# Designing a minibinder for ribosome-binding factor A

The target is ribosome-binding factor A from Erysipelotrichia.

Target sequence: MAKIRVERVEQIVKKEVSLILQNEVKDPRLSNVIITDAKVTSDFSFATLFVTFMQSEHTNEEIFDSLERAKGFIRSKLSSFLKIKKVPQLIFKYDDSLEVGNRIDEVLKDLSN

Starting minibinder: MTPKELVESGKFKFDYALPTKDGEHYYLKVEVNGKEIAAFVNDNNILVESDDPADVKAAVKIFKEALAQ

Computed backbone of the complex, before any changes:
């Protein structure tokens, strides 16, 4: 029996969760969320979605609260695409690599004035 | 009965409403086989948060019957 590779599930999770957030969820706090990566455990128990936020009027805490509230809806929609015996539980983690870049840009901006 | 009327009836534990392209989905909870099972419910969908097909079927039946009233 052929087994589904973890990397294939990671690609599907990244793509489909992004589309669900973009096309299905209308919570304004979630309109600027970007999925940067997905990592799935080898037993398919957990899928960690790394997220960043485009410019938003909402705090990171408000956005994460909204993500946590939408998690079950997102997982339900995802399960219909995966068609596998075990659908991973979703974990959202902030990807702070852009925040570091923005801080560098602000330092450079201050120096140029 | 509409999903909003179900929330207002107090028959089900309600947490919040998620805005979606298909309207608001109400996050409701029901006890099935001694377990608390949550679902997103709107006019067109009952999306049950369980990996056990028997619990899904039972929860769907409960919500469909309530909506039919």
């Amino acid at each position: 029996m052929a087994k589904i590779r973890v990397e294939r599930v990671e690609q599907i999770v990244k793509k489909e969760v992004s589309l669900i957030l973009q096309n299905e969820v209308k919570d304004p706090r979630l309109s600027n969320v970007i999925i940067t990566d997905a990592k799935v455990t080898s037993d398919f128990s957990f899928a960690t979605l790394f997220v960043t936020f485009m410019q938003s009027e909402h705090t990171n805490e408000e956005i994460f609260d909204s993500l946590e509230r939408a998690k079950g809806f997102i997982r339900s929609k995802l399960s219909s695409f995966l068609k596998i015996k075990k659908v991973p539980q979703l974990i959202f983690k902030y990807d702070d690599s852009l925040e570091v870049g923005n801080r560098i840009d602000e330092v450079l901006k201050d120096l140029s004035n | 009965m509409t999903p909003k009327e179900l929330v207002e009836s107090g028959k089900f534990k309600f947490d919040y409403a998620l805005p979606t392209k298909d309207g608001e989905h109400y996050y409701l909870k029901v006890e099935v086989n001694g377990k608390e099972i949550a679902a997103f419910v709107n006019d067109n969908n009952i999306l049950v948060e369980s990996d056990d097909p028997a619990d899904v079927k039972a929860a769907v039946k409960i919500f469909k019957e309530a909506l039919a009233q």

All structures here are computed, so every effect on binding is a prediction rather than a measurement.

## The binder's first strand, adjoining loop and second helix

Trial 1 makes the replacement T20K in a binder loop, where threonine packs against target F73. This is predicted to weaken binding greatly. The variant has no reliable bound pose, perhaps because a long, charged lysine cannot fit where the compact threonine sits. The starting design remains the template, the best design so far, on which each new trial is built.

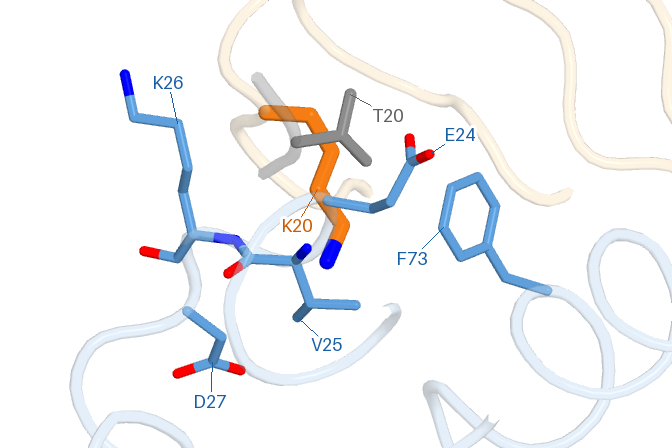
T20K laid onto the starting design's pose near target E24, K26 and F73, with the old side chain gray, the new one orange and target residues blue. Dashes in these pictures mark polar contacts in a single prediction; the text follows the consensus of the predictions, so the two can differ.

Trial 2 tests Y16H in the first strand. The tyrosine lies against target R69 and hydrogen-bonds to its backbone. The replacement is predicted to strengthen binding, and it enters the template. Histidine makes the same contacts, so any advantage may come from the way its smaller ring fits.

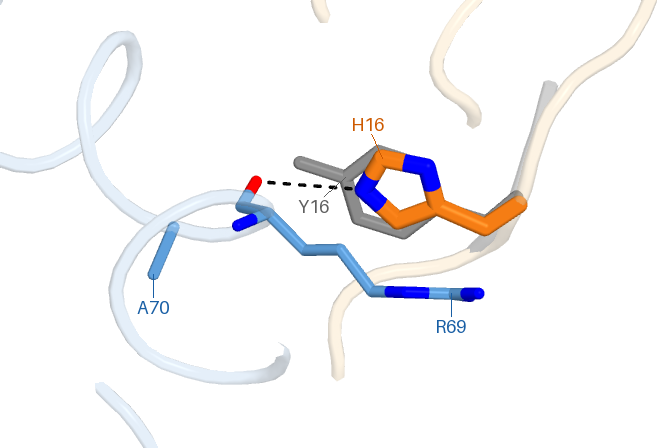
Y16H beside target R69 and A70.

Trial 3 combines K57E and K61R in the binder's second helix, where neither lysine has a steady contact with the target. Together they are predicted to strengthen binding, and both are carried forward. The new residues also lack steady contacts, so the interface offers no explanation, and neither replacement can be credited alone.

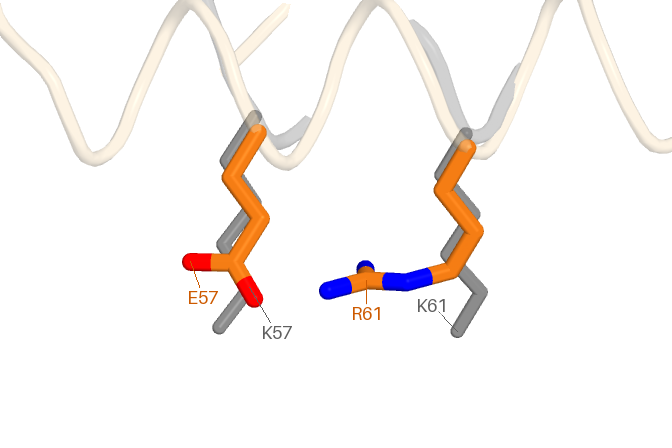
K57E and K61R, with no target residue close enough to draw.

Trial 4 introduces P19V in the first strand. The proline packs against target K26 and D27 and forms a backbone-to-backbone hydrogen bond with K26. Predicted binding weakens, so proline stays. Valine preserves both interactions with K26 but no longer touches D27. Its branched shape may suit this spot poorly, although the contacts do not settle the cause.

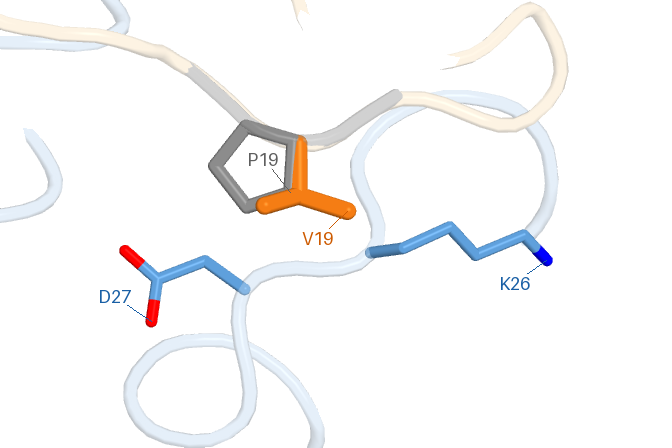
P19V beside target K26 and D27.

Trial 5 makes L18F, replacing a leucine that rests on target A70 and F73. A large weakening of binding is predicted, and the template keeps leucine. No dependable pose emerges for the variant. Both side chains are hydrophobic, which suggests that the difficulty lies in the size and rigid shape of the ring.

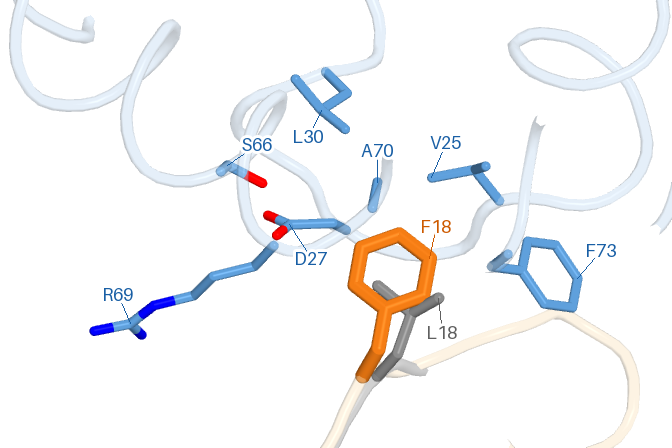
L18F among target residues including V25, L30, A70 and F73.

## The sheet and loops facing the target's helices

In trial 6, E49D shortens a binder loop residue that packs against target G72. Predicted binding is essentially unchanged, and the template retains glutamate. Aspartate only grazes G72, so close packing at this position probably contributes little.

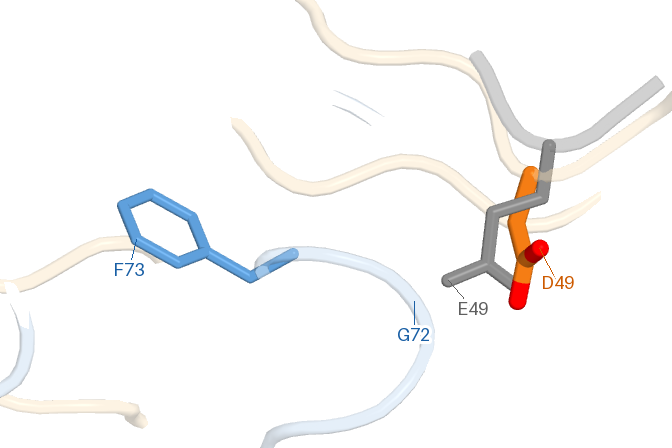
E49D near target G72 and F73.

Trial 7 applies H16Y, restoring tyrosine in place of the histidine that lies against target R69 and hydrogen-bonds to its backbone. The reversal is predicted to weaken binding, so histidine stays. Again the contacts do not distinguish the two residues. The result agrees with trial 2, however, and shows that the preference persists with the altered second helix.

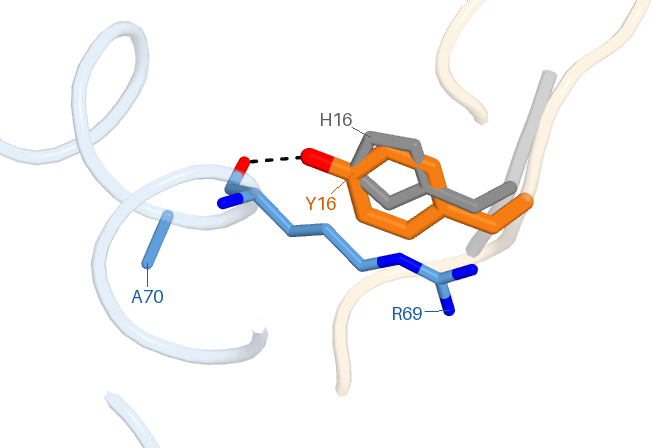
H16Y beside target R69 and A70.

Trial 8 returns to the binder threonine that touches target F73, this time with T20Q. Binding is predicted to weaken sharply, and the replacement is dropped. As with lysine, no reliable pose is found. Glutamine is neutral, so charge cannot account for both results; a need for a short side chain is the likelier explanation.

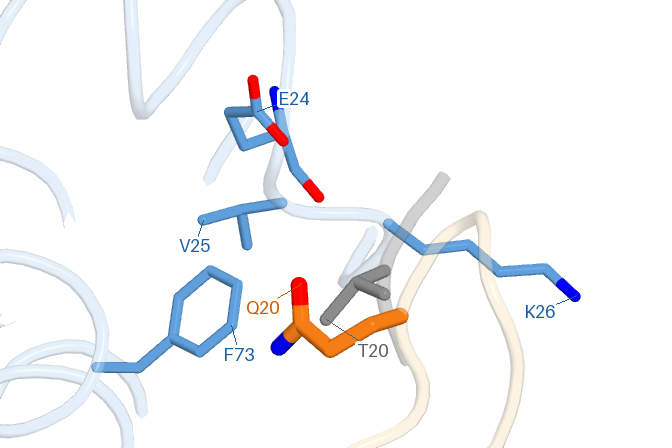
T20Q near target E24, V25, K26 and F73.

Trial 9 pairs F40M in the third strand with L47F in the fourth. Binder F40 packs against target G72 and F73, and binder L47 against target F73 and S76. The pair is predicted to weaken binding greatly, and neither is kept. The binder shifts on the target: M40 still reaches G72 and F73, but F47 touches only S76. Binder E49 also leaves target G72, and binder D51 loses its salt bridge with target R75. Repacking around F73 may displace the sheet, though the effects of the two replacements cannot be separated.

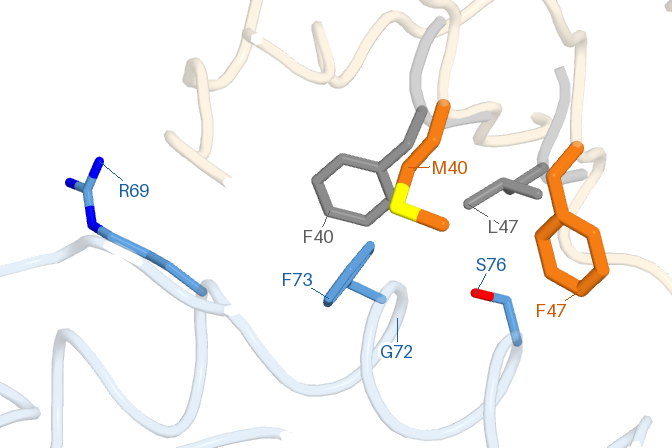
F40M and L47F facing target R69, G72, F73 and S76.

Trial 10 reverses a loop charge with K21E. The lysine packs against target E24, and their backbones share a hydrogen bond. The prediction shows no appreciable change in binding, so the template is unaltered. Glutamate keeps these interactions and adds packing and a salt bridge with target K26. The backbone bond, available to either residue, may matter more than a charge pair that probably competes with water.

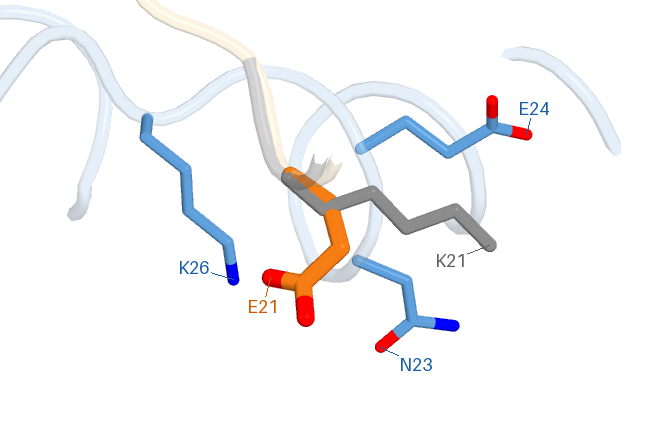
K21E near target N23, E24 and K26.

Trial 11 combines P19R with F40N. Binder P19 contacts target K26 and D27, while binder F40 covers target G72 and F73. Much weaker binding is predicted, and both are set aside. R19 keeps the backbone bond and packing with K26 but loses D27, and N40 scarcely reaches F73. Binder L47 and E49 lose their packing as well, although binder Y27 gains a hydrogen bond to the backbone of target F73. A small polar residue at position 40 plausibly loosens the hydrophobic patch, but this trial alone cannot assign the effect.

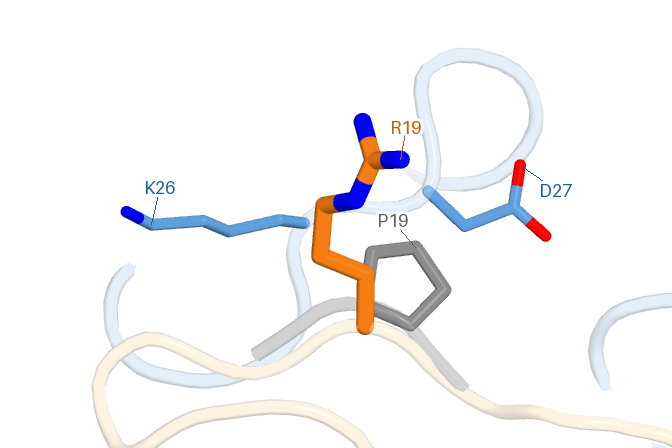
P19R, one of the two replacements, beside target K26 and D27.

## The margins of the interface

Trial 12 makes N45E in the fourth strand, where asparagine has no steady target contact. The replacement is predicted to strengthen binding and joins the template. Glutamate forms a salt bridge with target K77. Its extra length and negative charge probably let it reach a new partner without disturbing the packing around target F73.

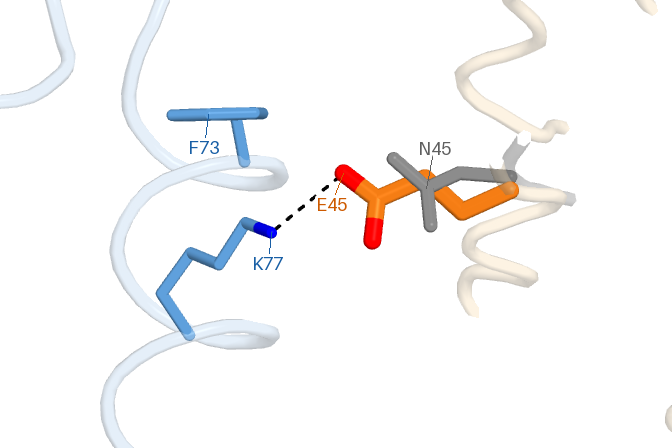
N45E near target F73 and K77.

Trial 13 tests K29Y in the second strand together with S50T in a loop. Neither original residue touches the target consistently. Predicted binding stays about level, and the pair is not adopted. Neither new side chain finds a steady partner on the target, which fits the lack of effect.

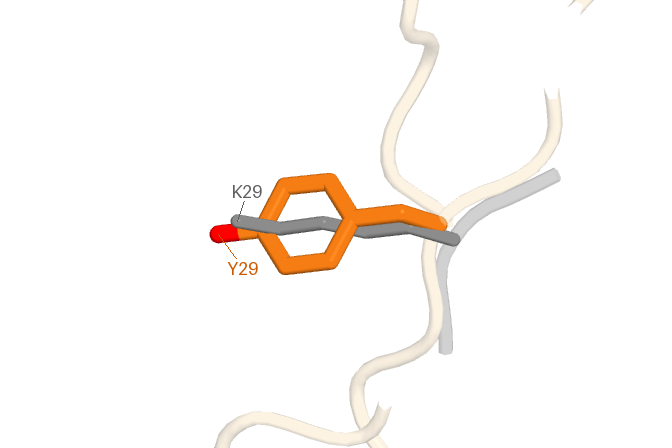
K29Y, one of the two replacements, with no target residue close enough to draw.

Trial 14 introduces Y27R, also in the second strand, where the template's tyrosine makes no lasting contact with the target. Stronger binding is predicted, and R27 becomes part of the template. Arginine makes no lasting contact either. An indirect effect on the binder's sheet or surface charge is possible, but the contacts leave the gain unexplained.

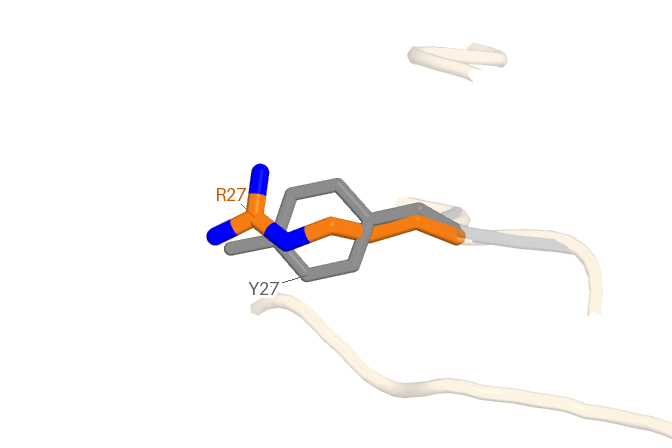
Y27R, with no target residue close enough to draw.

## The positions facing target K26, R69 and F73

Trial 15 makes F40L, changing only the binder phenylalanine that spans target G72 and F73. This is predicted to weaken binding, so phenylalanine remains. Leucine still packs against F73 but loses G72. Glycine has no side chain and leaves the helix backbone exposed, and a broad, flat ring probably covers that surface better.

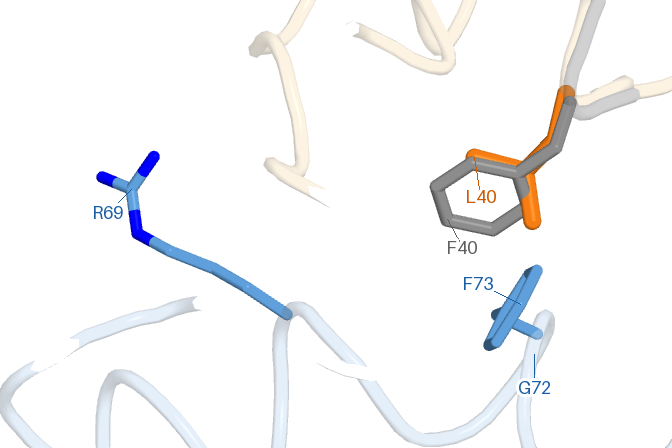
F40L facing target R69, G72 and F73.

Trial 16 tests P19R alone, replacing the proline that touches target K26 and D27. Binding is predicted to hold roughly steady, and the template keeps proline. Arginine retains the backbone bond and packing with K26 while losing D27. Valine loses that same contact, so its loss alone is unlikely to explain trial 4. The result also points to F40N as the main cause in trial 11, although the template has changed since then.

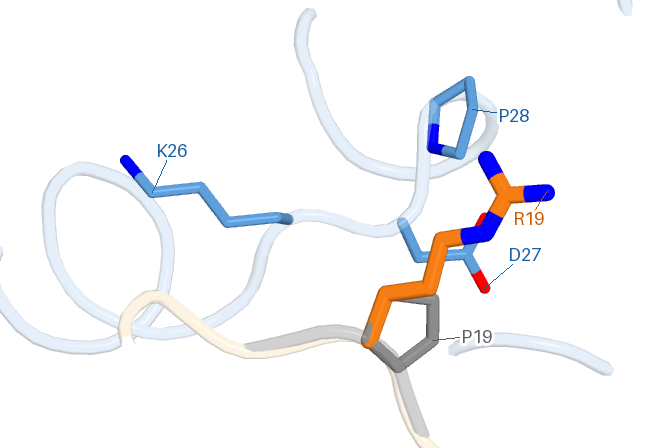
P19R beside target K26, D27 and P28.

Trial 17 applies L18H to the binder leucine lying on target A70 and F73. The prediction is a large loss of binding strength, and leucine stays. Histidine touches the same residues, but it brings a polar ring onto a nonpolar surface. Taken with L18F, this suggests that the site needs an aliphatic side chain of about leucine's shape.

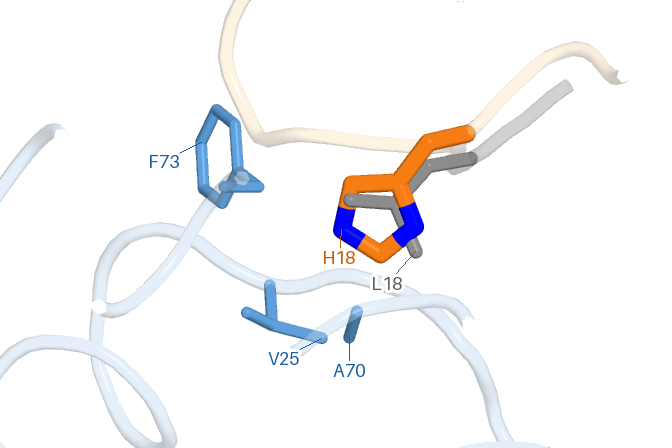
L18H near target V25, A70 and F73.

Trial 18 makes H16R, replacing the histidine that packs against target R69 and hydrogen-bonds to its backbone. This is predicted to weaken binding severely and is not carried forward. Arginine still lies against R69, but it loses the hydrogen bond and puts positive charges close together. Both changes probably count against it, and a new hydrogen bond from binder D51 to target Q89 does not compensate.

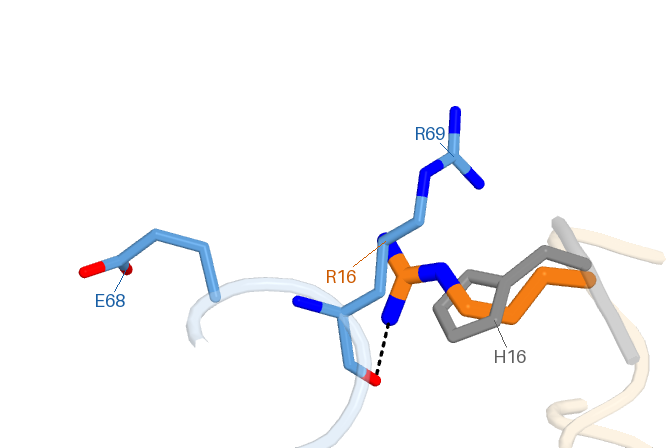
H16R near target E68 and R69.

Trial 19 combines H16F with D51A. Binder H16 provides packing and the backbone hydrogen bond at target R69, while binder D51 forms a salt bridge with target R75. Predicted binding weakens greatly, and the template stands. Phenylalanine packs against R69 but has no side-chain group to make the hydrogen bond, and alanine hardly touches R75. Either lost polar interaction, or both, could be responsible.

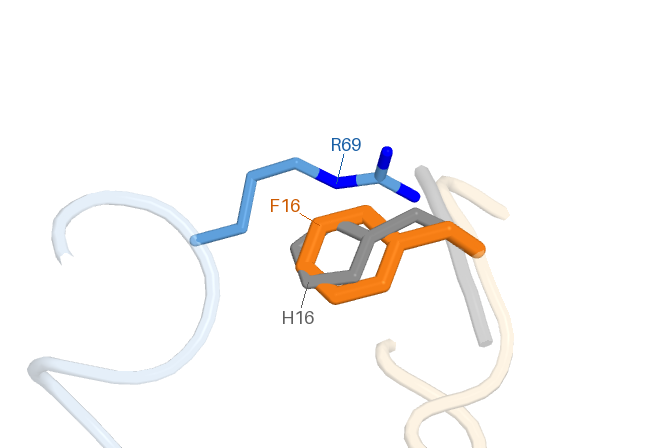
H16F, one of the two replacements, beside target R69.

## The interface as a whole

The best design is the template established in trial 14, carrying Y16H, Y27R, N45E, K57E and K61R. It is predicted to bind much more strongly than the starting design, and its interface is modeled with confidence.

Final sequence: MTPKELVESGKFKFDHALPTKDGEHYRLKVEVNGKEIAAFVNDNEILVESDDPADVEAAVRIFKEALAQ

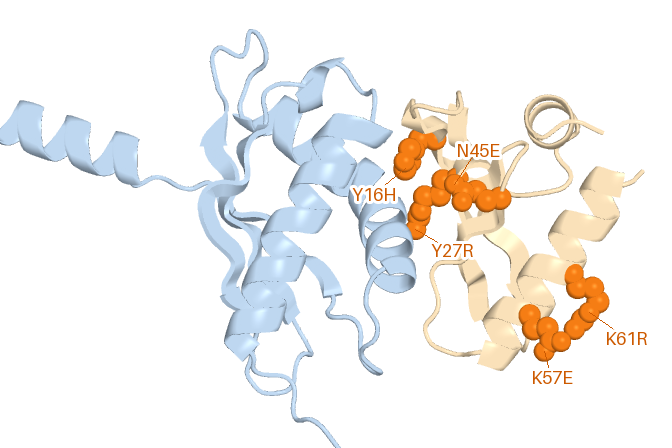
The final complex, with the target pale blue, the binder pale orange and side chains that differ from the start shown as orange spheres.

The predictions favor a closely fitted patch around target F73, made by binder L18, T20, H25, F40 and L47. Position 18 prefers leucine to either ring tested, position 20 prefers compact threonine to long polar side chains, and position 40 prefers an aromatic ring that also covers target G72. Binder H25 is untested, and L47 changes only as part of a pair, so their requirements are less certain.

Polar interactions surround this patch. The models favor histidine at binder position 16 to hydrogen-bond with the backbone of target R69, and glutamate at 45 to pair with target K77. Binder D51 pairs with target R75, though its separate value is unknown. Binder positions 19 and 21 bond to target K26 and E24 through the backbone and allow some side-chain variation. Binder R27 and the E57 and R61 pair are favored without any steady target contact.

The predictions argue against rings at binder position 18, long side chains at 20, valine at 19, a smaller residue at 40, and a positive charge at 16 facing target R69.